# Reading a nanobody interface with a DUF2147 protein

Target, a DUF2147 domain-containing protein from a Bacteroidales bacterium: MNRIYLIFLLLLPYFAYAQQNKADDIVGYYYNIDPFTGDASQIYIYKTNKNKYEGKVCWVDKEEKKKFLNLVFLKDLEFNNGKNEWQNGVVKYPGKNGTYAMTMKFESETRLKVRGYWGVALLGKTVYWHKEKEKRN

Starting nanobody: QVQLAESGGGLVQPGGSLRLSCSASGGTSDLKIMGWYRQAPGKQRELVASIAINKRGVTNYADSVKGRFTISRDNVEKRVYLEMNNLKPEDTAVYYCNAQTWDDDYWGQGTQVTVSS

Folding the sequences together gives this model.
Amino acid sequence: MNRIYLIFLLLLPYFAYAQQNKADDIVGYYYNIDPFTGDASQIYIYKTNKNKYEGKVCWVDKEEKKKFLNLVFLKDLEFNNGKNEWQNGVVKYPGKNGTYAMTMKFESETRLKVRGYWGVALLGKTVYWHKEKEKRN
Amino acid sequence: QVQLAESGGGLVQPGGSLRLSCSASGGTSDLKIMGWYRQAPGKQRELVASIAINKRGVTNYADSVKGRFTISRDNVEKRVYLEMNNLKPEDTAVYYCNAQTWDDDYWGQGTQVTVSS
């Protein structure tokens, strides 16, 4: 008789996509297809001793891109708990002038929205990285 | 203004096969990546497969579908296919086509795939 009815479950918001993250959830391996070149890479994001995160290239799909292996191209990424996102990432590529800002937010447990602001052009660009369980070989 | 149309869903027995198709129309010149996601009841939408829209056509697959599913594309018409073989009850979901540009991504309305005996 005292069934808390299915109606109660149906009234709860269904937010499977809007889970609150913890700062260390960003640690891991991410498969990226560069929207400009179409080249694939895997990025490893790891925690530093200052409660910030760095990103380095840990795998590439093209022989000529192997020169970028172990490049730490992303630094100073930090979690904003109130916005549920990582912010203030600084990106620098070898041979390029200037630096880039980067923000990241999960859209699901494995889909990471990465938004970057490149160079003197303040245009935001968005790419989506897929979180993977293991490093690629 | 990219518009995506999926087709090919339906009911199939375990071990069966289906082929999904997605066509992109509208402002498609800036498409960089297309792919398939799926969402089962009570689960998050998850990647199934993606493919780069360039000469190399680099792909990615979720671990759960590797060896069973194949993504491919038609370079001329901005169309992608998902060949689904050896289907299992856990493949039951709404399958969404996704297309990505630099600034946005776009979703289809979804097509139901049901794997049941």

The site lies mainly on the target's strands and loops. It combines nonpolar and aromatic residues (Tyr31, Ile33, Pro35, Phe36, Tyr128) with charged ones (Asp39, Asp61, Arg111, Lys125). The nanobody meets it with its three CDR loops and part of its framework.

All structures and binding changes here come from computation, and none has been checked by measurement. Numbering is sequential along each chain, and mutations are always in the binder. Each mutant is built from and compared with the parent sequence, the best design so far.

## Mutant 1

What does Asn54→Asp/Thr59→Lys do in CDR2?

Result: The pair is predicted to be very damaging. In the parent sequence, Asn54 hydrogen-bonds to the backbone of target Thr37, and the Thr59 backbone bonds to target Tyr31. The mutant cannot be placed reliably. Asp lacks the amide's hydrogen-bond donor, which may matter, but Lys59 could also be responsible.

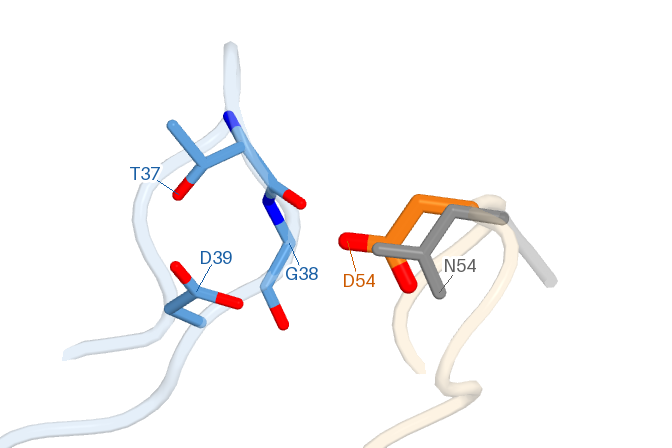
Asn54→Asp beside target Thr37, Gly38 and Asp39, with the old side chain gray, the new one orange and target residues blue. These views use one predicted model apiece and draw its polar contacts as dashes; the text goes by what most predictions agree on, which may be fewer bonds.

## Mutant 2

How does Gln100→Asn/Trp102→Ile fare in CDR3?

Result: This mutant is predicted to bind much worse. Gln100 rests against target Tyr128, while Trp102 covers target Pro35, Phe36, Lys125 and Val127. Both replacements are smaller, but without a dependable model the loss cannot be traced to either.

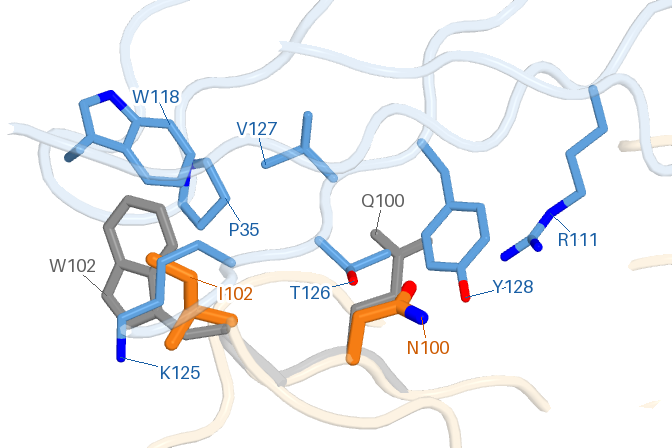
Gln100→Asn/Trp102→Ile near target Pro35, Lys125, Val127 and Tyr128.

## Mutant 3

What follows from Ile33→Arg/Ala52→Pro, in CDR1 and CDR2?

Result: The mutations are predicted to destabilize the complex. Binder Ile33 originally packs against the target's own Ile33, and Ala52 grazes target Ile33 and Gly38. The nanobody now sits differently, with Arg33 just brushing target Asn88 and Pro52 making no lasting contact. A charged side chain may suit that nonpolar spot poorly.

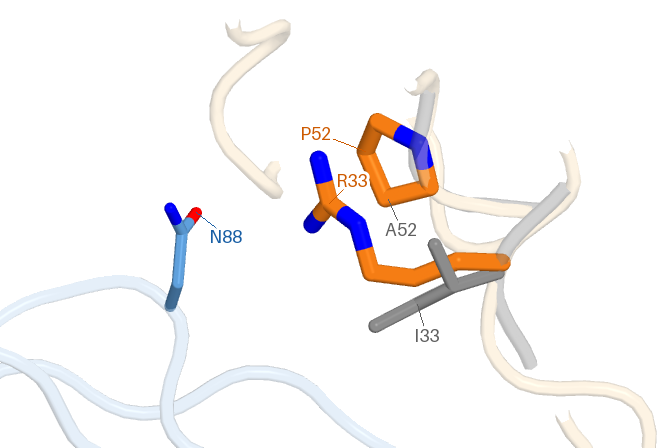
Ile33→Arg/Ala52→Pro and target Asn88, with the old binder laid onto the new pose.

## Mutant 4

What is the effect of Arg56→Asp/Val58→His in CDR2?

Result: Binding is predicted to be far worse. Arg56 forms salt bridges with target Asp39 and Asp61, and Val58 lightly touches target Tyr31, Ile33 and Ala40. No trustworthy binding position emerges. Asp56 would plausibly be repelled by those acids, though His58 may contribute.

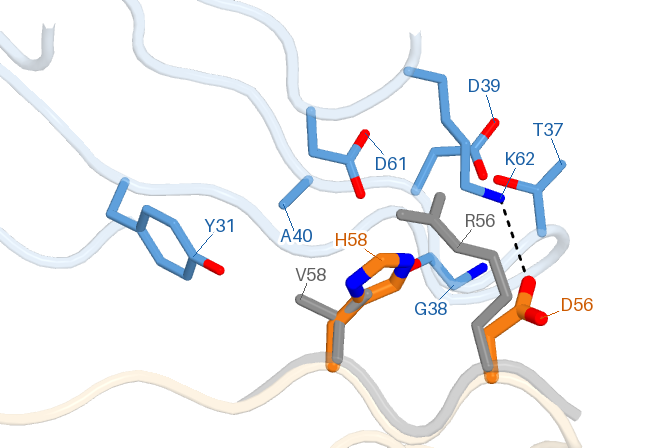
Arg56→Asp/Val58→His near target Tyr31, Asp39, Asp61 and Lys62.

## Mutant 5

How does the complex respond to Ile33→Thr/Val58→Ile, in CDR1 and CDR2?

Result: It is predicted to be strongly destabilized. Both original residues meet target Ile33. Thr offers less nonpolar surface and Ile needs more room than Val, but the mutant's placement is too uncertain to test either explanation.

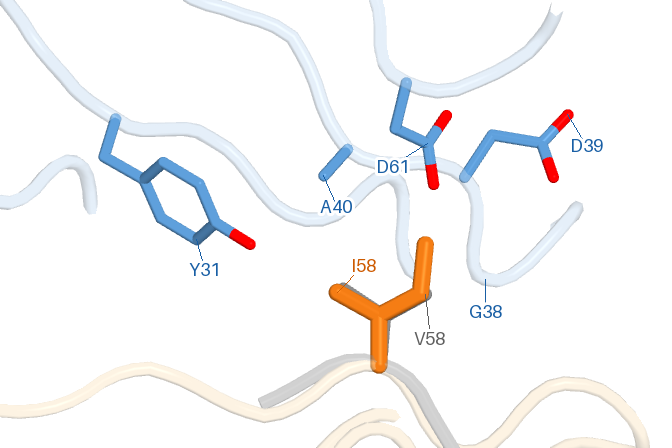
Val58→Ile near target Tyr31, Ala40 and Asp61.

## Mutant 6

What happens with Asn54→Ser/Asp105→Pro, in CDR2 and CDR3?

Result: These mutations are predicted to be highly damaging. Asp105 pairs with target Arg111 and lies against target Tyr128. Pro removes the charge and constrains the backbone, while Ser54 may be too short to reach target Thr37. With no credible model of the complex, both ideas remain inferences.

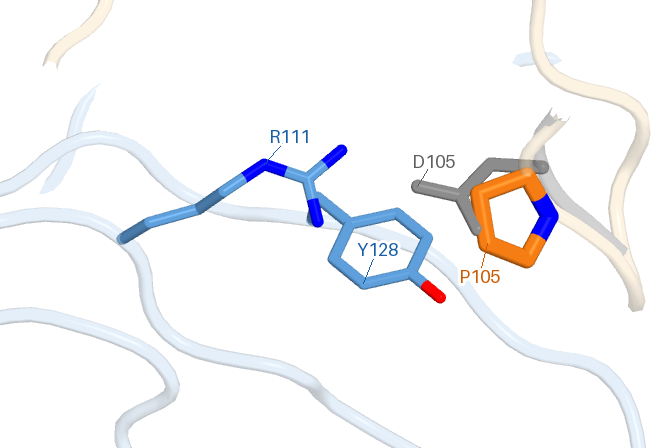
Asp105→Pro beside target Arg111 and Tyr128.

## Mutant 7

What does CDR2 make of Asn54→Tyr/Thr59→Trp?

Result: The nanobody is predicted to bind much worse, and its position is unresolved. The original residues form hydrogen bonds with target Thr37 and Tyr31, respectively. Large rings may crowd out such close approaches.

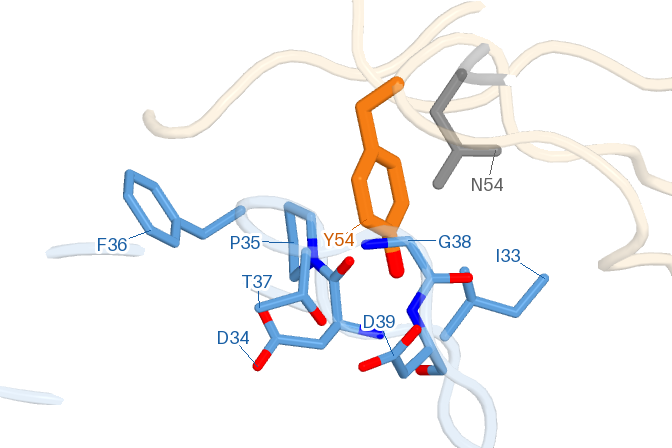
Asn54→Tyr beside the target stretch from Ile33 to Asp39.

## Mutant 8

How does Val58→Ala/Asp105→Lys, in CDR2 and CDR3, compare?

Result: It is predicted to destabilize the complex severely. Lys replaces the acidic partner of target Arg111 with a like charge, and Ala trims a side chain that skims target Ile33. Repulsion is a reasonable guess, although no reliable structure supports it.

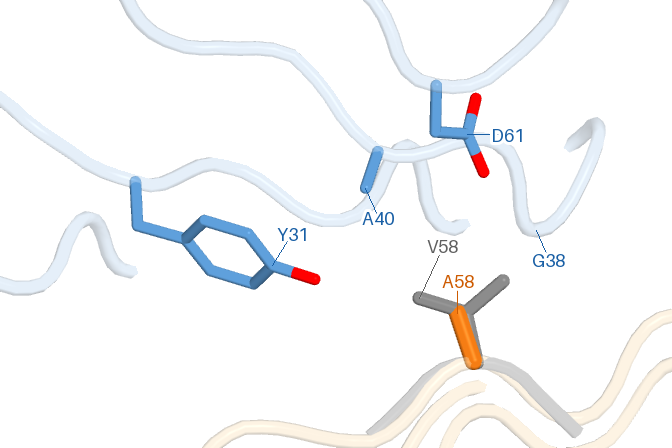
Val58→Ala near target Tyr31, Gly38, Ala40 and Asp61.

## Mutant 9

What comes of Arg56→Lys/Trp102→Ala, in CDR2 and CDR3?

Result: The combination is predicted to be very damaging. Lys keeps the charge but lacks the broad guanidinium group that engages target Asp39 and Asp61. Ala leaves little to set against target Pro35 and Phe36. Either could explain why no convincing complex is found.

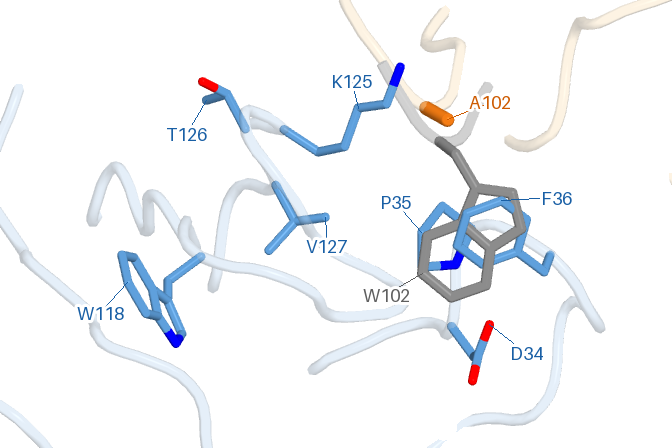
Trp102→Ala near target Pro35, Phe36, Lys125 and Val127.

## Mutant 10

What do Val58→Trp/Thr101→Leu do in CDR2 and CDR3?

Result: The mutant is predicted to bind far worse, with no well-defined placement. Val58 makes only light contacts, and Thr101 merely grazes target Thr126. Light contact need not mean spare room, and the bulkier residues may not fit.

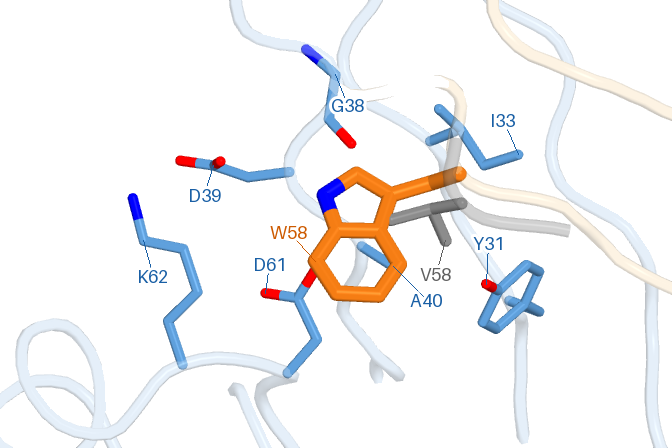
Val58→Trp near target Tyr31, Ile33, Ala40 and Asp61.

## Mutant 11

How does Trp102→Thr/Asp104→Gln fare in CDR3?

Result: The pair is predicted to be strongly advantageous and becomes the parent sequence. Thr102 gives up target Val127 but still meets target Pro35, Phe36 and Lys125, and keeps the backbone hydrogen bond with target Thr126. Gln104 brushes target Tyr128, whereas Asp104 had no stable partner.

These small contact changes do not explain so large a gain. They do show that the large ring is dispensable here, so size alone cannot account for the Ile102 and Ala102 mutants.

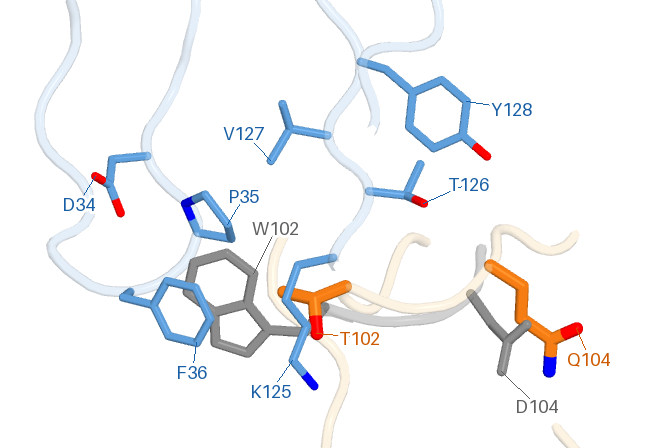
Trp102→Thr/Asp104→Gln near target Pro35, Phe36, Thr126 and Tyr128.

## Mutant 12

What is the effect of Ser50→Arg/Ile53→Leu in CDR2?

Result: The mutations are predicted to stabilize the complex, and both are carried forward. Ser50 only skims target Ile33. Arg50 reaches target His130, packing and hydrogen-bonding there, and also bonds to the backbone of target Tyr128. Position 53 stays out of steady contact, so Arg's reach is the likelier cause, though it is not tested alone.

Elsewhere, binder Ile33 gains contact with target Pro35, and binder Asn60 loses its hydrogen bond to target Arg136.

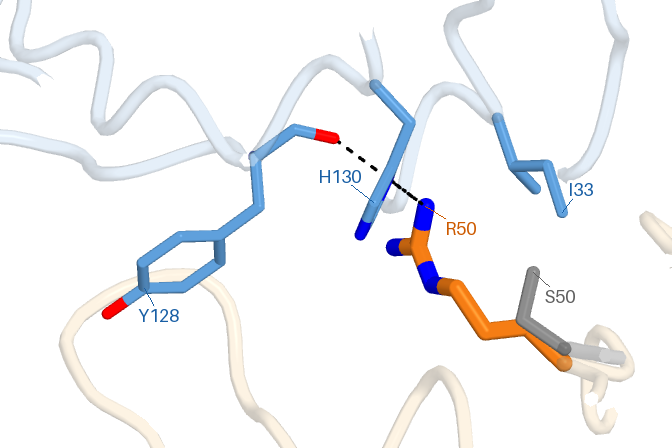
Ser50→Arg beside target Ile33, Tyr128 and His130.

## Mutant 13

What happens with Ile33→Pro/Arg50→Tyr, in CDR1 and CDR2?

Result: This mutant is predicted to bind much worse and cannot be positioned with any certainty. Pro may disturb the packing against target Ile33 and Pro35. Tyr is unlikely to reproduce Arg's hydrogen bonds to target Tyr128 and His130.

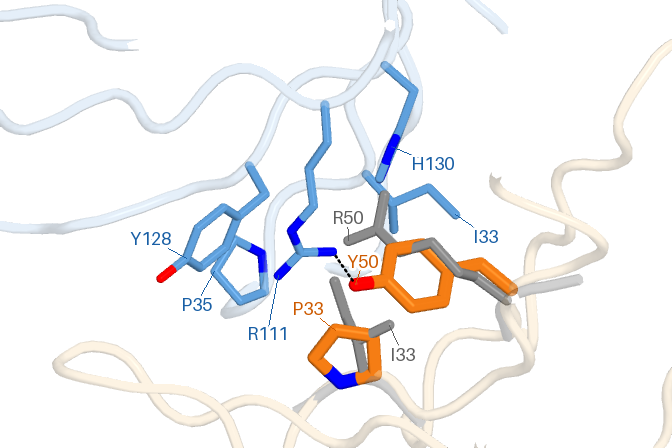
Ile33→Pro/Arg50→Tyr near target Ile33, Pro35, Tyr128 and His130.

## Mutant 14

How does Lys55→Arg/Thr102→Trp, in CDR2 and CDR3, compare?

Result: It is predicted to be damaging. Trp102 adds packing against target Lys125 and Val127, and binder Arg50 picks up target Ile33. Neither residue at position 55 holds a steady contact. The added packing does not explain the loss, which hints that Thr suits position 102 better, although Arg55 may play a part.

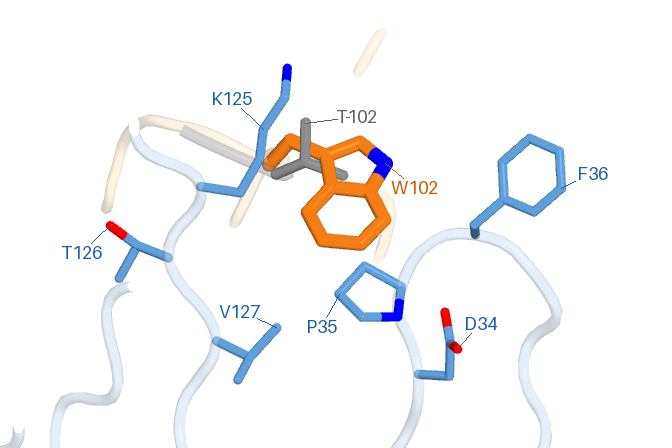
Thr102→Trp near target Pro35, Phe36, Lys125 and Val127.

## Mutant 15

What follows from Asn54→Gln/Asp103→Val, in CDR2 and CDR3?

Result: The mutant is predicted to bind better and becomes the parent sequence. Gln54 shifts its hydrogen bond from the backbone of target Thr37 to that of target Pro35, and packs against target Thr37 and Gly38. Val103 loses the salt bridge to target Lys125 but keeps a backbone bond to target Thr126. Binder Arg50 also gains contact with target Ile33 and a bond to the backbone of target Tyr31.

A longer amide may fit this loop better, but the credit cannot be divided between the mutations.

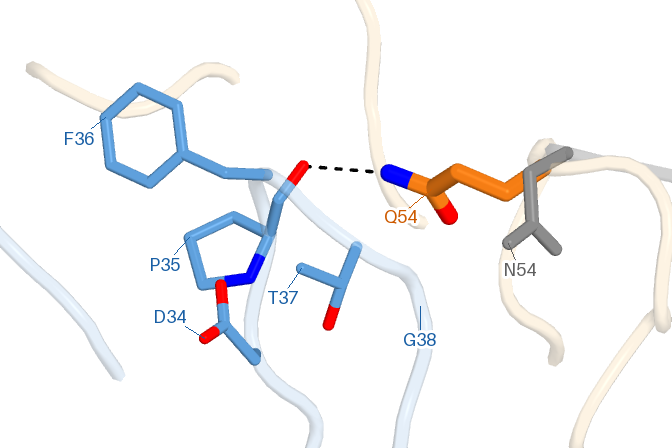
Asn54→Gln beside target Pro35, Thr37 and Gly38.

## Mutant 16

What does Thr101→Ala/Gln104→Met do in CDR3?

Result: The pair is predicted to destabilize the complex. Ala101 grazes target Thr126 as Thr did, but Met104 loses the light touch on target Tyr128. Binder Thr102 trades target Pro35 for Lys125, and binder Gln54 gains target Phe36. These mixed changes offer no clear cause.

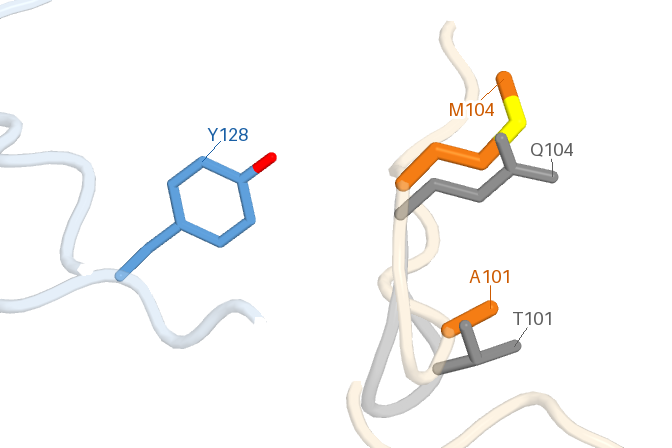
Thr101→Ala/Gln104→Met near target Tyr128.

## What this target wants

Mutant 15 is the overall best and is predicted to bind far better than the starting nanobody. It carries Ser50→Arg/Ile53→Leu/Asn54→Gln/Trp102→Thr/Asp103→Val/Asp104→Gln.

Final sequence: QVQLAESGGGLVQPGGSLRLSCSASGGTSDLKIMGWYRQAPGKQRELVARIALQKRGVTNYADSVKGRFTISRDNVEKRVYLEMNNLKPEDTAVYYCNAQTTVQDYWGQGTQVTVSS

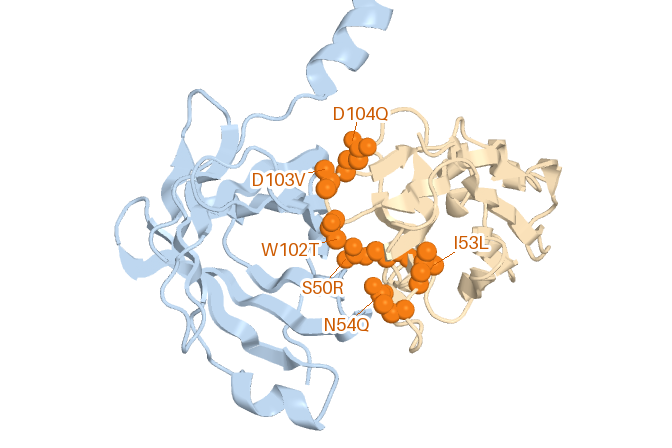
The whole final complex, with the target pale blue, the binder pale orange and side chains that differ from the start as orange spheres.

In CDR1 and CDR2, the predictions favor nonpolar Ile33 and compact Val58 against target Ile33. They favor long hydrogen-bond donors for the target's backbone, with Arg50 reaching target Tyr31 and Tyr128, and Gln54 reaching target Pro35. Arg56 supplies positive charge for target Asp39 and Asp61.

In CDR3, they favor small, polar Thr102 against target Pro35 and Phe36, neutral Val103 and Gln104, and acidic Asp105 facing target Arg111. The backbone at 102 and 103 bonds to target Thr126. Binder Gln100 meets target Tyr128, and framework Tyr37, Gln44, Leu47 and Trp107 add support, though these framework residues are never varied.

The predictions argue against reversing the charge at 56 or 105, placing large rings at 54, 58 or 59, and putting proline at 33, 52 or 105. Because every mutation comes with a partner, these preferences are inferred from pairs.